# Side-chain requirements of a minibinder against a cysteine hydrolase

## Target and site

The target is a cysteine hydrolase, possibly a single domain of the full protein. Its site consists of a helical stretch and a neighbouring loop, which face a 72-residue minibinder. Nothing here has been tested at the bench: all structures and all effects on binding are computed.

Target sequence: MKKSALLIIDVQNGMFLEENPVFNDKLVIGNILQLIGNAKSNNVPVIYIQHNAPLGKMLEPGTKAWEIHPAITPAKRDTVIQKTTPDAFYKTNLQEVLQKLPIEHLIIAGIQSDVCVDTTCRNAYSLGYEITLVTDAHSTWDSGKLTAQQIINHHNQVLRWFADTQETKDIIFH

Starting binder: SEDDEKYKNMLKEYKERAEKVEKKIKEDPDNKEYKKELKKLKFIIAILKVIPVHPEEQKKYFLKFIEEIEKE

Predicted starting complex, target first:
Amino acid sequence: MKKSALLIIDVQNGMFLEENPVFNDKLVIGNILQLIGNAKSNNVPVIYIQHNAPLGKMLEPGTKAWEIHPAITPAKRDTVIQKTTPDAFYKTNLQEVLQKLPIEHLIIAGIQSDVCVDTTCRNAYSLGYEITLVTDAHSTWDSGKLTAQQIINHHNQVLRWFADTQETKDIIFH
Amino acid sequence: SEDDEKYKNMLKEYKERAEKVEKKIKEDPDNKEYKKELKKLKFIIAILKVIPVHPEEQKKYFLKFIEEIEKE
């Protein structure tokens, strides 16, 4: 079996502010809790991607909004990768970390469905990784005339060109 | 730990609630409220099952989180 890692993208407090939380915020967090628990039970590495915004922006390093959501706080030994673009690989050490483990298969959850999740899925495919997108463990906001649910549904379809798609309950960690 | 026993008891109680709702759905299969309740109960059950592998300080967030789900 190919070696897997769970990749948790940008699940940071700024995405869950009470006044404007990501769509289905409770469902997404609950599903990510299940994924992390099952990954750890099966000795599958959990890798967190943390986005760093410029000074004065919502996800500025060192702010409360920038901190990873407390429900999924990384354990001391978990890897946390810092990024500044939608692509978790671009100008980061993610690929070096994955090659050292080694990892051949990425199980992906996080935020936003149509930005960082989308970009990272496509780049990971181009770099040769097998991808499983967890269809009920990523989310976004309304954008223009599209609802968050429409965006999520669309991406669960279009990303099948690059990834297998599975719900949280069907994910098997080896 | 005492917290682990607490969550085992909660899991048992939620499973019993889910079984009761499943019986009600059999009797009234078009009832949207029972189906919605079952979905919520199964979600809580799935969370409770993974609590033991999470750090102790995160367990208080699980209780708060479950309370928020119950309000829905």

The target's helical stretch runs from D25 to S41 and its loop from H69 to T73. At the start, binder helix 2 contacts the helical stretch through F43, A46, I47, V50 and V53, as does H54 in the following loop. Binder helix 3 contributes Q58, Y61, F62, F65 and E68, and binder E72 forms a salt bridge with target K26. Each candidate is made from the running best and compared with it.

## Helices 2 and 3 against the target helix

With F62→I, predicted binding is improved. Isoleucine rests against target L33 as phenylalanine did, and binder V53 gains a contact with target K40. The smaller hydrophobic side chain may let the helices settle together more easily, although the contacts change little. This candidate becomes the running best.

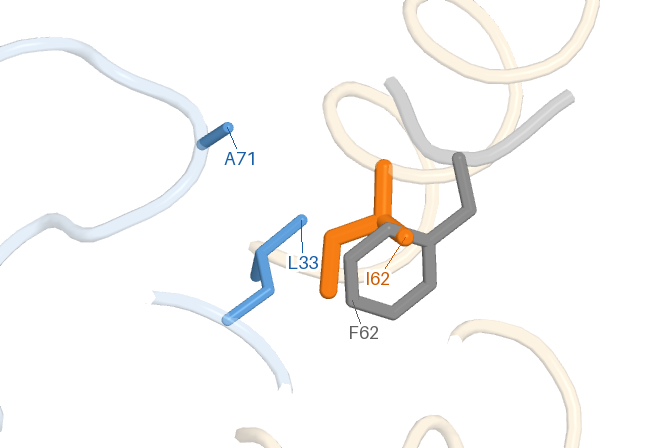
F62→I beside target L33 and A71, with the old side chain in gray, the new one in orange and target residues in blue. Here and below, any dashes link polar atoms that lie close in one sampled model; the description keeps to bonds found in a majority of the models.

F43→Y is predicted to destabilize the complex severely. Binder F43 lies against target K26, L27 and G30, whereas the tyrosine candidate cannot be placed reliably on the target. The added hydroxyl plausibly finds neither room nor a suitable partner there.

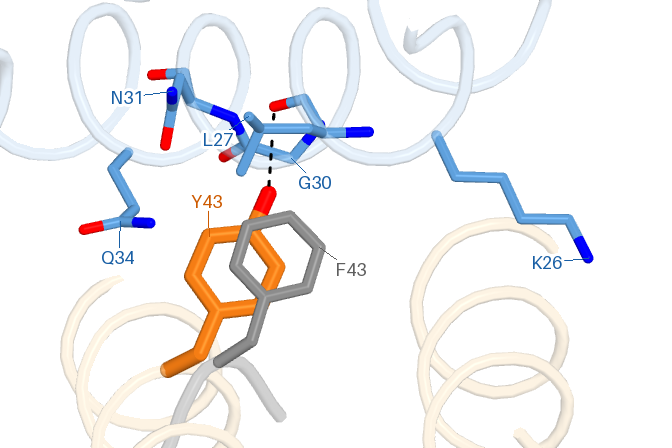
F43→Y with target K26, L27, G30, N31 and Q34.

The modelled interaction gets weaker with F43→Q. Glutamine hydrogen-bonds to the backbone of target K26 and L27 but no longer covers G30. Farther along, binder V50 loses target Q34, and binder H54 loses its backbone hydrogen bond to target L33. The new polar bonds apparently do not compensate, and F43 stays.

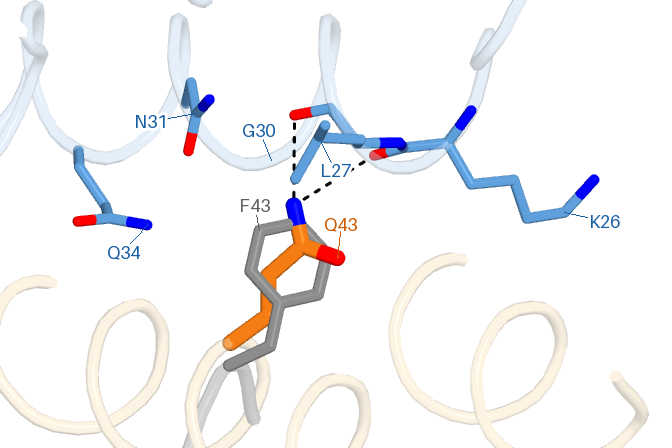
F43→Q with target K26, L27, G30, N31 and Q34.

E68→A leaves predicted binding essentially unchanged. Both side chains only graze target K26, so the glutamate seems to gain little from the opposite charge nearby. The mutation is not carried forward.

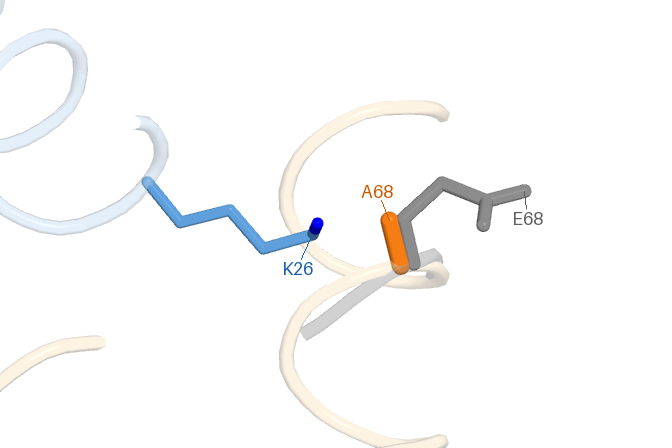
E68→A next to target K26.

The V50→D/F65→R candidate is predicted to bind far more weakly. In the running best, binder V50 contacts target Q34 and G37, and binder F65 covers target K26, I29, G30 and L33. With both replaced by charged residues, no dependable binding pose emerges. Burying charge is a likely cost, but this pair alone cannot show which mutation is responsible.

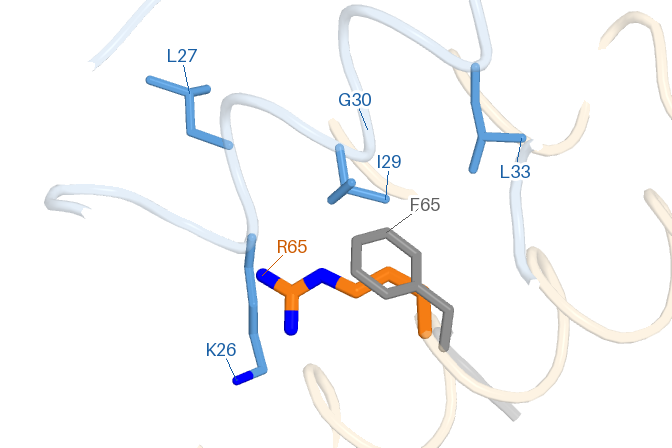
F65→R, laid onto the earlier design's pose, with target K26, L27, I29, G30 and L33.

F43→L is predicted to boost binding substantially. Leucine keeps target L27 and G30 and gives up K26. Elsewhere, binder I47 reaches target L33, binder Q58 hydrogen-bonds to the backbone of target P70, and binder F65 trades target G30 for A71. Because glycine has no side chain, a compact nonpolar residue opposite G30 may allow a closer fit than a ring or a polar group does. The running best now carries F62→I/F43→L.

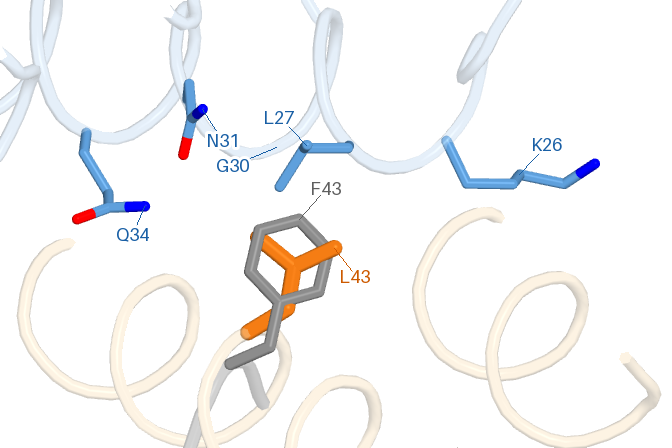
F43→L with target K26, L27, G30, N31 and Q34.

## Helix 3 beside the target loop

Y61→E makes little difference to predicted binding. Glutamate touches target P70 as tyrosine did, while binder V53 loses target K40. An aromatic ring does not appear necessary here, but with no clear gain Y61 is retained.

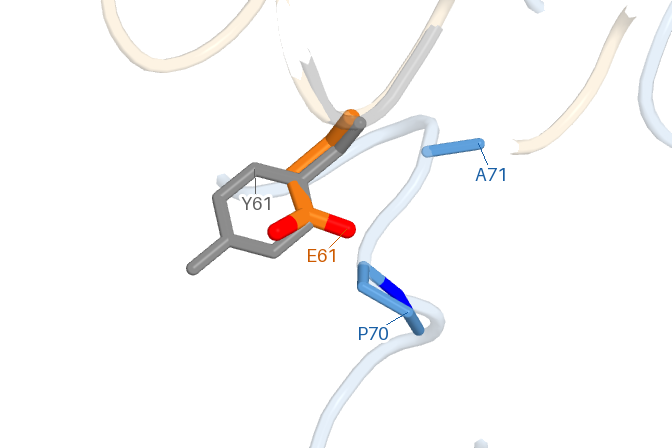
Y61→E beside target P70 and A71.

With F65→W, the modelled interaction gets much weaker. Tryptophan hydrogen-bonds to the backbone of target K26 and reaches target H69, but leaves target L33 and A71. Binder Q58 also loses its hydrogen bond to target P70. The larger ring system probably cannot occupy the space that phenylalanine fills between helix and loop.

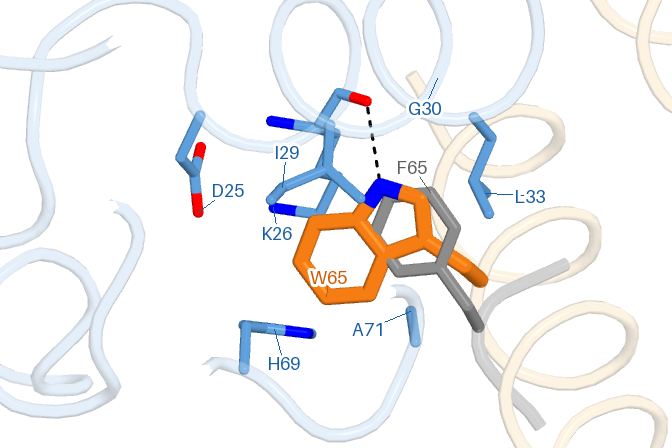
F65→W with target K26, I29, L33, H69 and A71.

## The end of helix 2 and the adjoining loop

V50→E is predicted to diminish binding sharply. Valine contacts target Q34 and G37, whereas glutamate keeps only G37 and forms no salt bridge. A carboxylate so close to the target helix probably loses water without gaining a partner. The mutation is dropped.

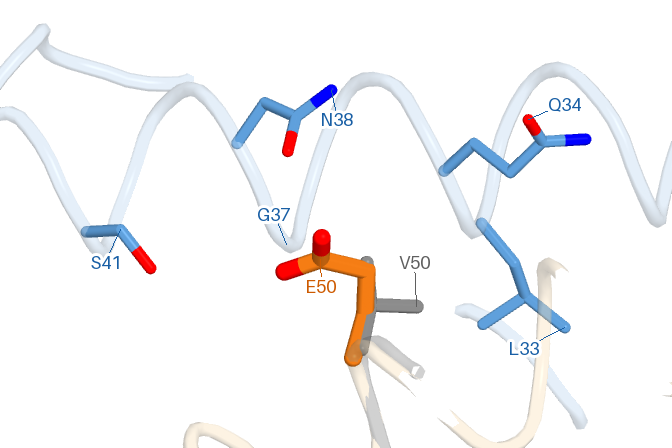
V50→E with target L33, Q34, G37, N38 and S41.

The K39→E/H54→F candidate is predicted to bind more tightly. Binder position 39, in helix 2, has no lasting target contact as either residue. At binder position 54, phenylalanine gives up histidine's hydrogen bond to the backbone of target L33 and lies across L33, I36 and G37. Better coverage of this nonpolar patch is a plausible explanation, but the two mutations are not tested separately. Both enter the running best.

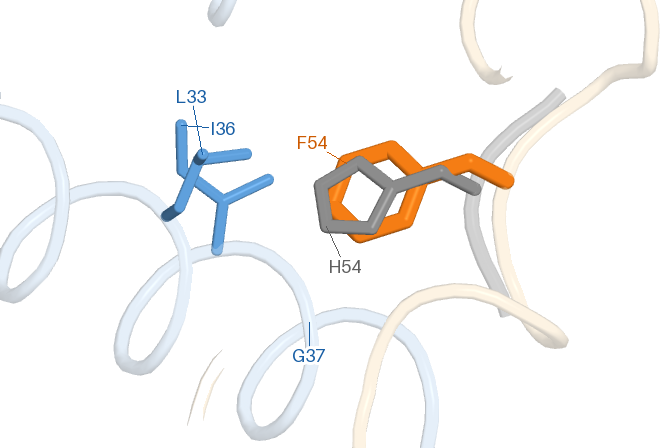
H54→F with target L33, I36 and G37.

Predicted binding is reduced by F54→L. Leucine only brushes target L33, I36, G37 and K40, and binder Q58 shifts from target P70 and T73 toward A71 and I72. Hydrophobicity alone seems insufficient on this patch, which may need the reach of a broad ring. F54 remains.

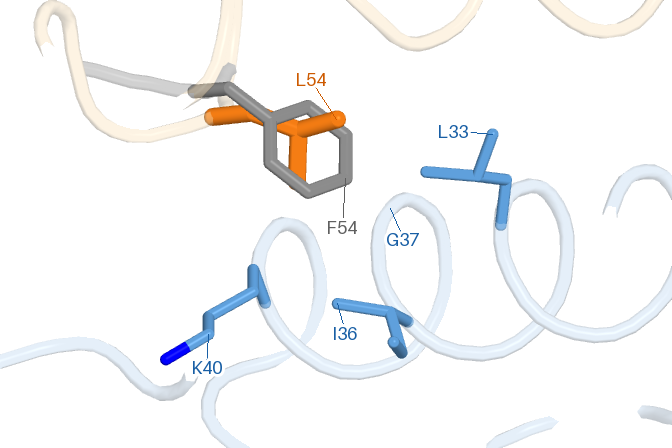
F54→L with target L33, I36, G37 and K40.

## Positions around target K26, G30 and Q34

A46→E/E68→P is predicted to destabilize the complex. Binder position 46 still contacts target Q34, and proline at binder position 68 now rests on target K26, so the contacts do not explain the result. Proline may strain helix 3, or glutamate may fit poorly where alanine sat. Neither is isolated, and neither is kept.

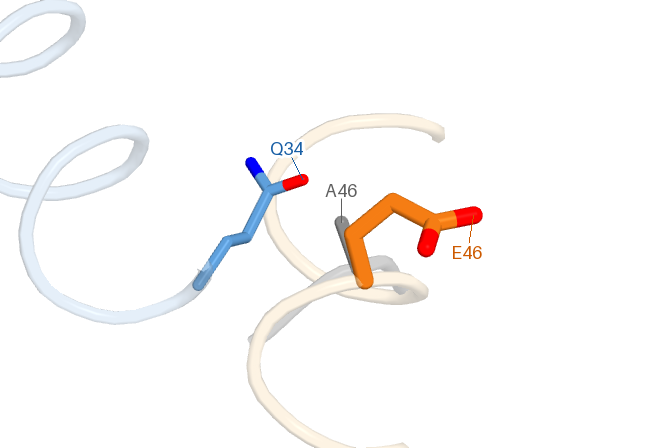
A46→E next to target Q34.

For F65→Y, the modelled interaction gets weaker. Tyrosine hydrogen-bonds to the backbone of target D25 and K26 and touches target H69, but loses target L33. Binder Q58 moves its hydrogen bond from target P70 to T73. As with tryptophan, new polar bonding accompanies the loss of L33, suggesting that the nonpolar fit matters more.

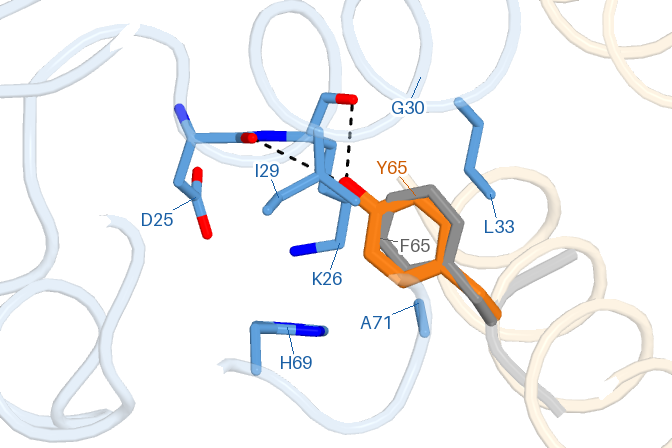
F65→Y with target D25, K26, I29, L33, H69 and A71.

The I47→L candidate is predicted to bind more weakly. Both isomers contact target G30 and L33, and the differences appear in binder helix 3: Q58 loses target P70 and T73, and F65 slips from target A71 to G30. Isoleucine's shape may help hold helix 3 against the target loop, so I47 is retained.

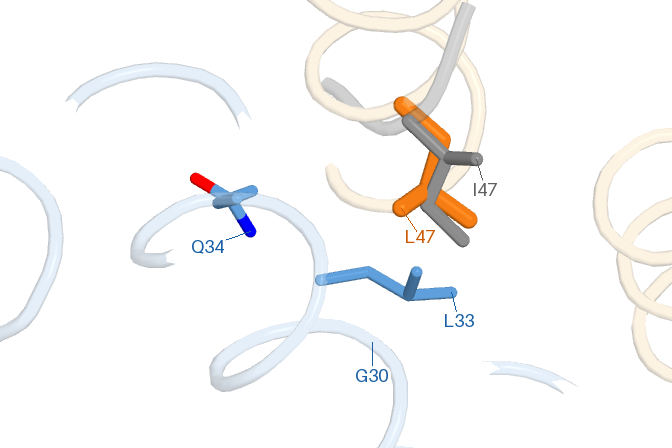
I47→L with target G30, L33 and Q34.

With I47→W, predicted binding is greatly reduced. Tryptophan hydrogen-bonds to the backbone of target G30 but leaves L33. Binder L43, V50 and Q58 lose their links to target L27, Q34 and P70, respectively. The spread of these losses suggests that the bulky ring wedges the surfaces apart.

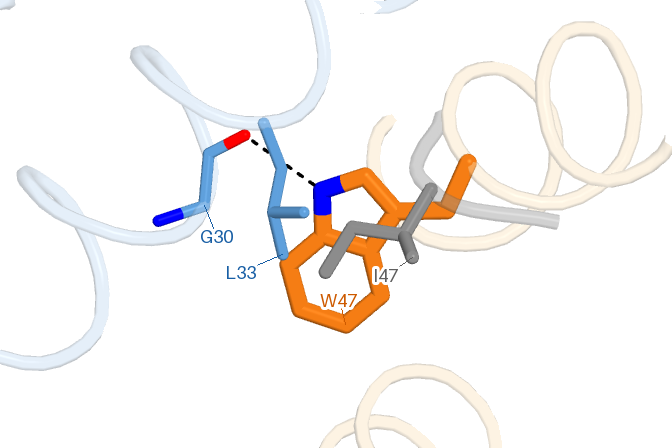
I47→W with target G30 and L33.

L43→V/V50→N is predicted to diminish binding. The shorter valine keeps target G30 but loses L27. Asparagine exchanges the contact with target Q34 for hydrogen bonds to target N38 and S41. Binder I47 also loses target G30, and binder Q58 its bond to target P70. Lost packing appears to outweigh the new hydrogen bonds, though the cost cannot be assigned to either mutation. The running best stands.

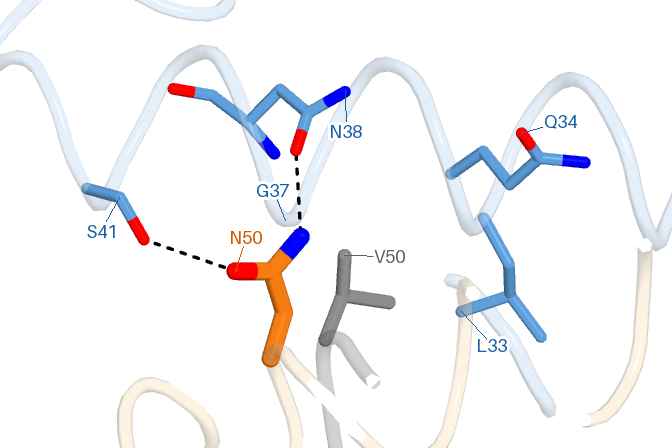
V50→N with target L33, Q34, G37, N38 and S41.

F65→R on its own is predicted to destabilize the complex severely. Phenylalanine's contacts with target K26, I29, L33 and A71 give way to a model with no trustworthy pose. A positive charge probably suits neither this largely nonpolar surface nor the neighbouring lysine. This mutation could therefore account for the earlier V50→D/F65→R result, although aspartate may also have contributed.

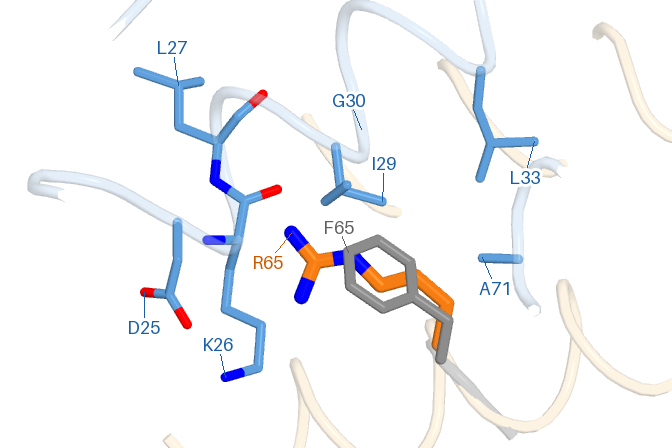
F65→R, laid onto the earlier design's pose, with target D25, K26, I29, L33 and A71.

## The resulting interface

The overall best design carries K39→E/F43→L/H54→F/F62→I. It is predicted to bind far more tightly than the starting binder, and its interface is modelled with confidence.

Final binder: SEDDEKYKNMLKEYKERAEKVEKKIKEDPDNKEYKKELEKLKLIIAILKVIPVFPEEQKKYILKFIEEIEKE

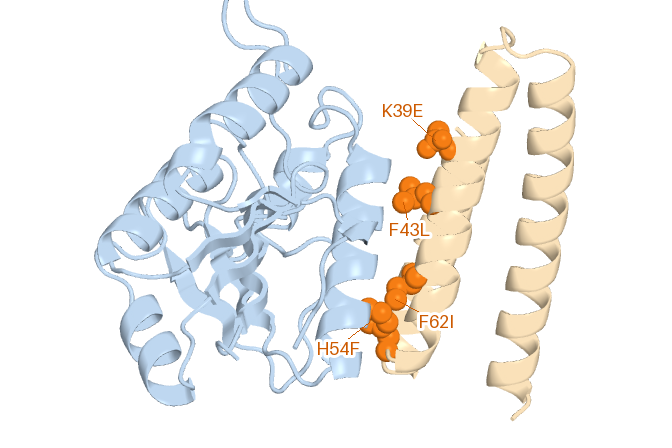
The whole final complex, with the target in pale blue, the binder in pale orange and side chains that differ from the start as orange spheres.

## What the target wants from a binder

The predictions favor closely fitted nonpolar side chains along the target helix. Binder L43 covers target L27 and G30, I47 spans G30 and L33, and V50 meets Q34 and G37. Isoleucine is preferred to phenylalanine at binder position 62, against target L33. Phenylalanine is favored at two binder positions: 54, over target L33, I36 and G37, and 65, between target I29, L33 and A71.

Polar contacts border this core. Binder Q58 hydrogen-bonds to the backbone of target P70 and A71, and the P70 bond disappears in several candidates predicted to bind more weakly. Binder E72 pairs with target K26, although it also lies near the like charge of target D25. Neither binder residue is mutated, so their importance is untested. Binder positions 61 and 68 tolerate glutamate and alanine, respectively.

The predictions disfavor charge at binder positions 50 and 65, rings or polar groups at 43, and tryptophan at 47 or 65. Even modest changes, such as leucine at 47 or tyrosine at 65, carry a predicted cost. In these models, a new hydrogen bond does not make up for lost nonpolar packing.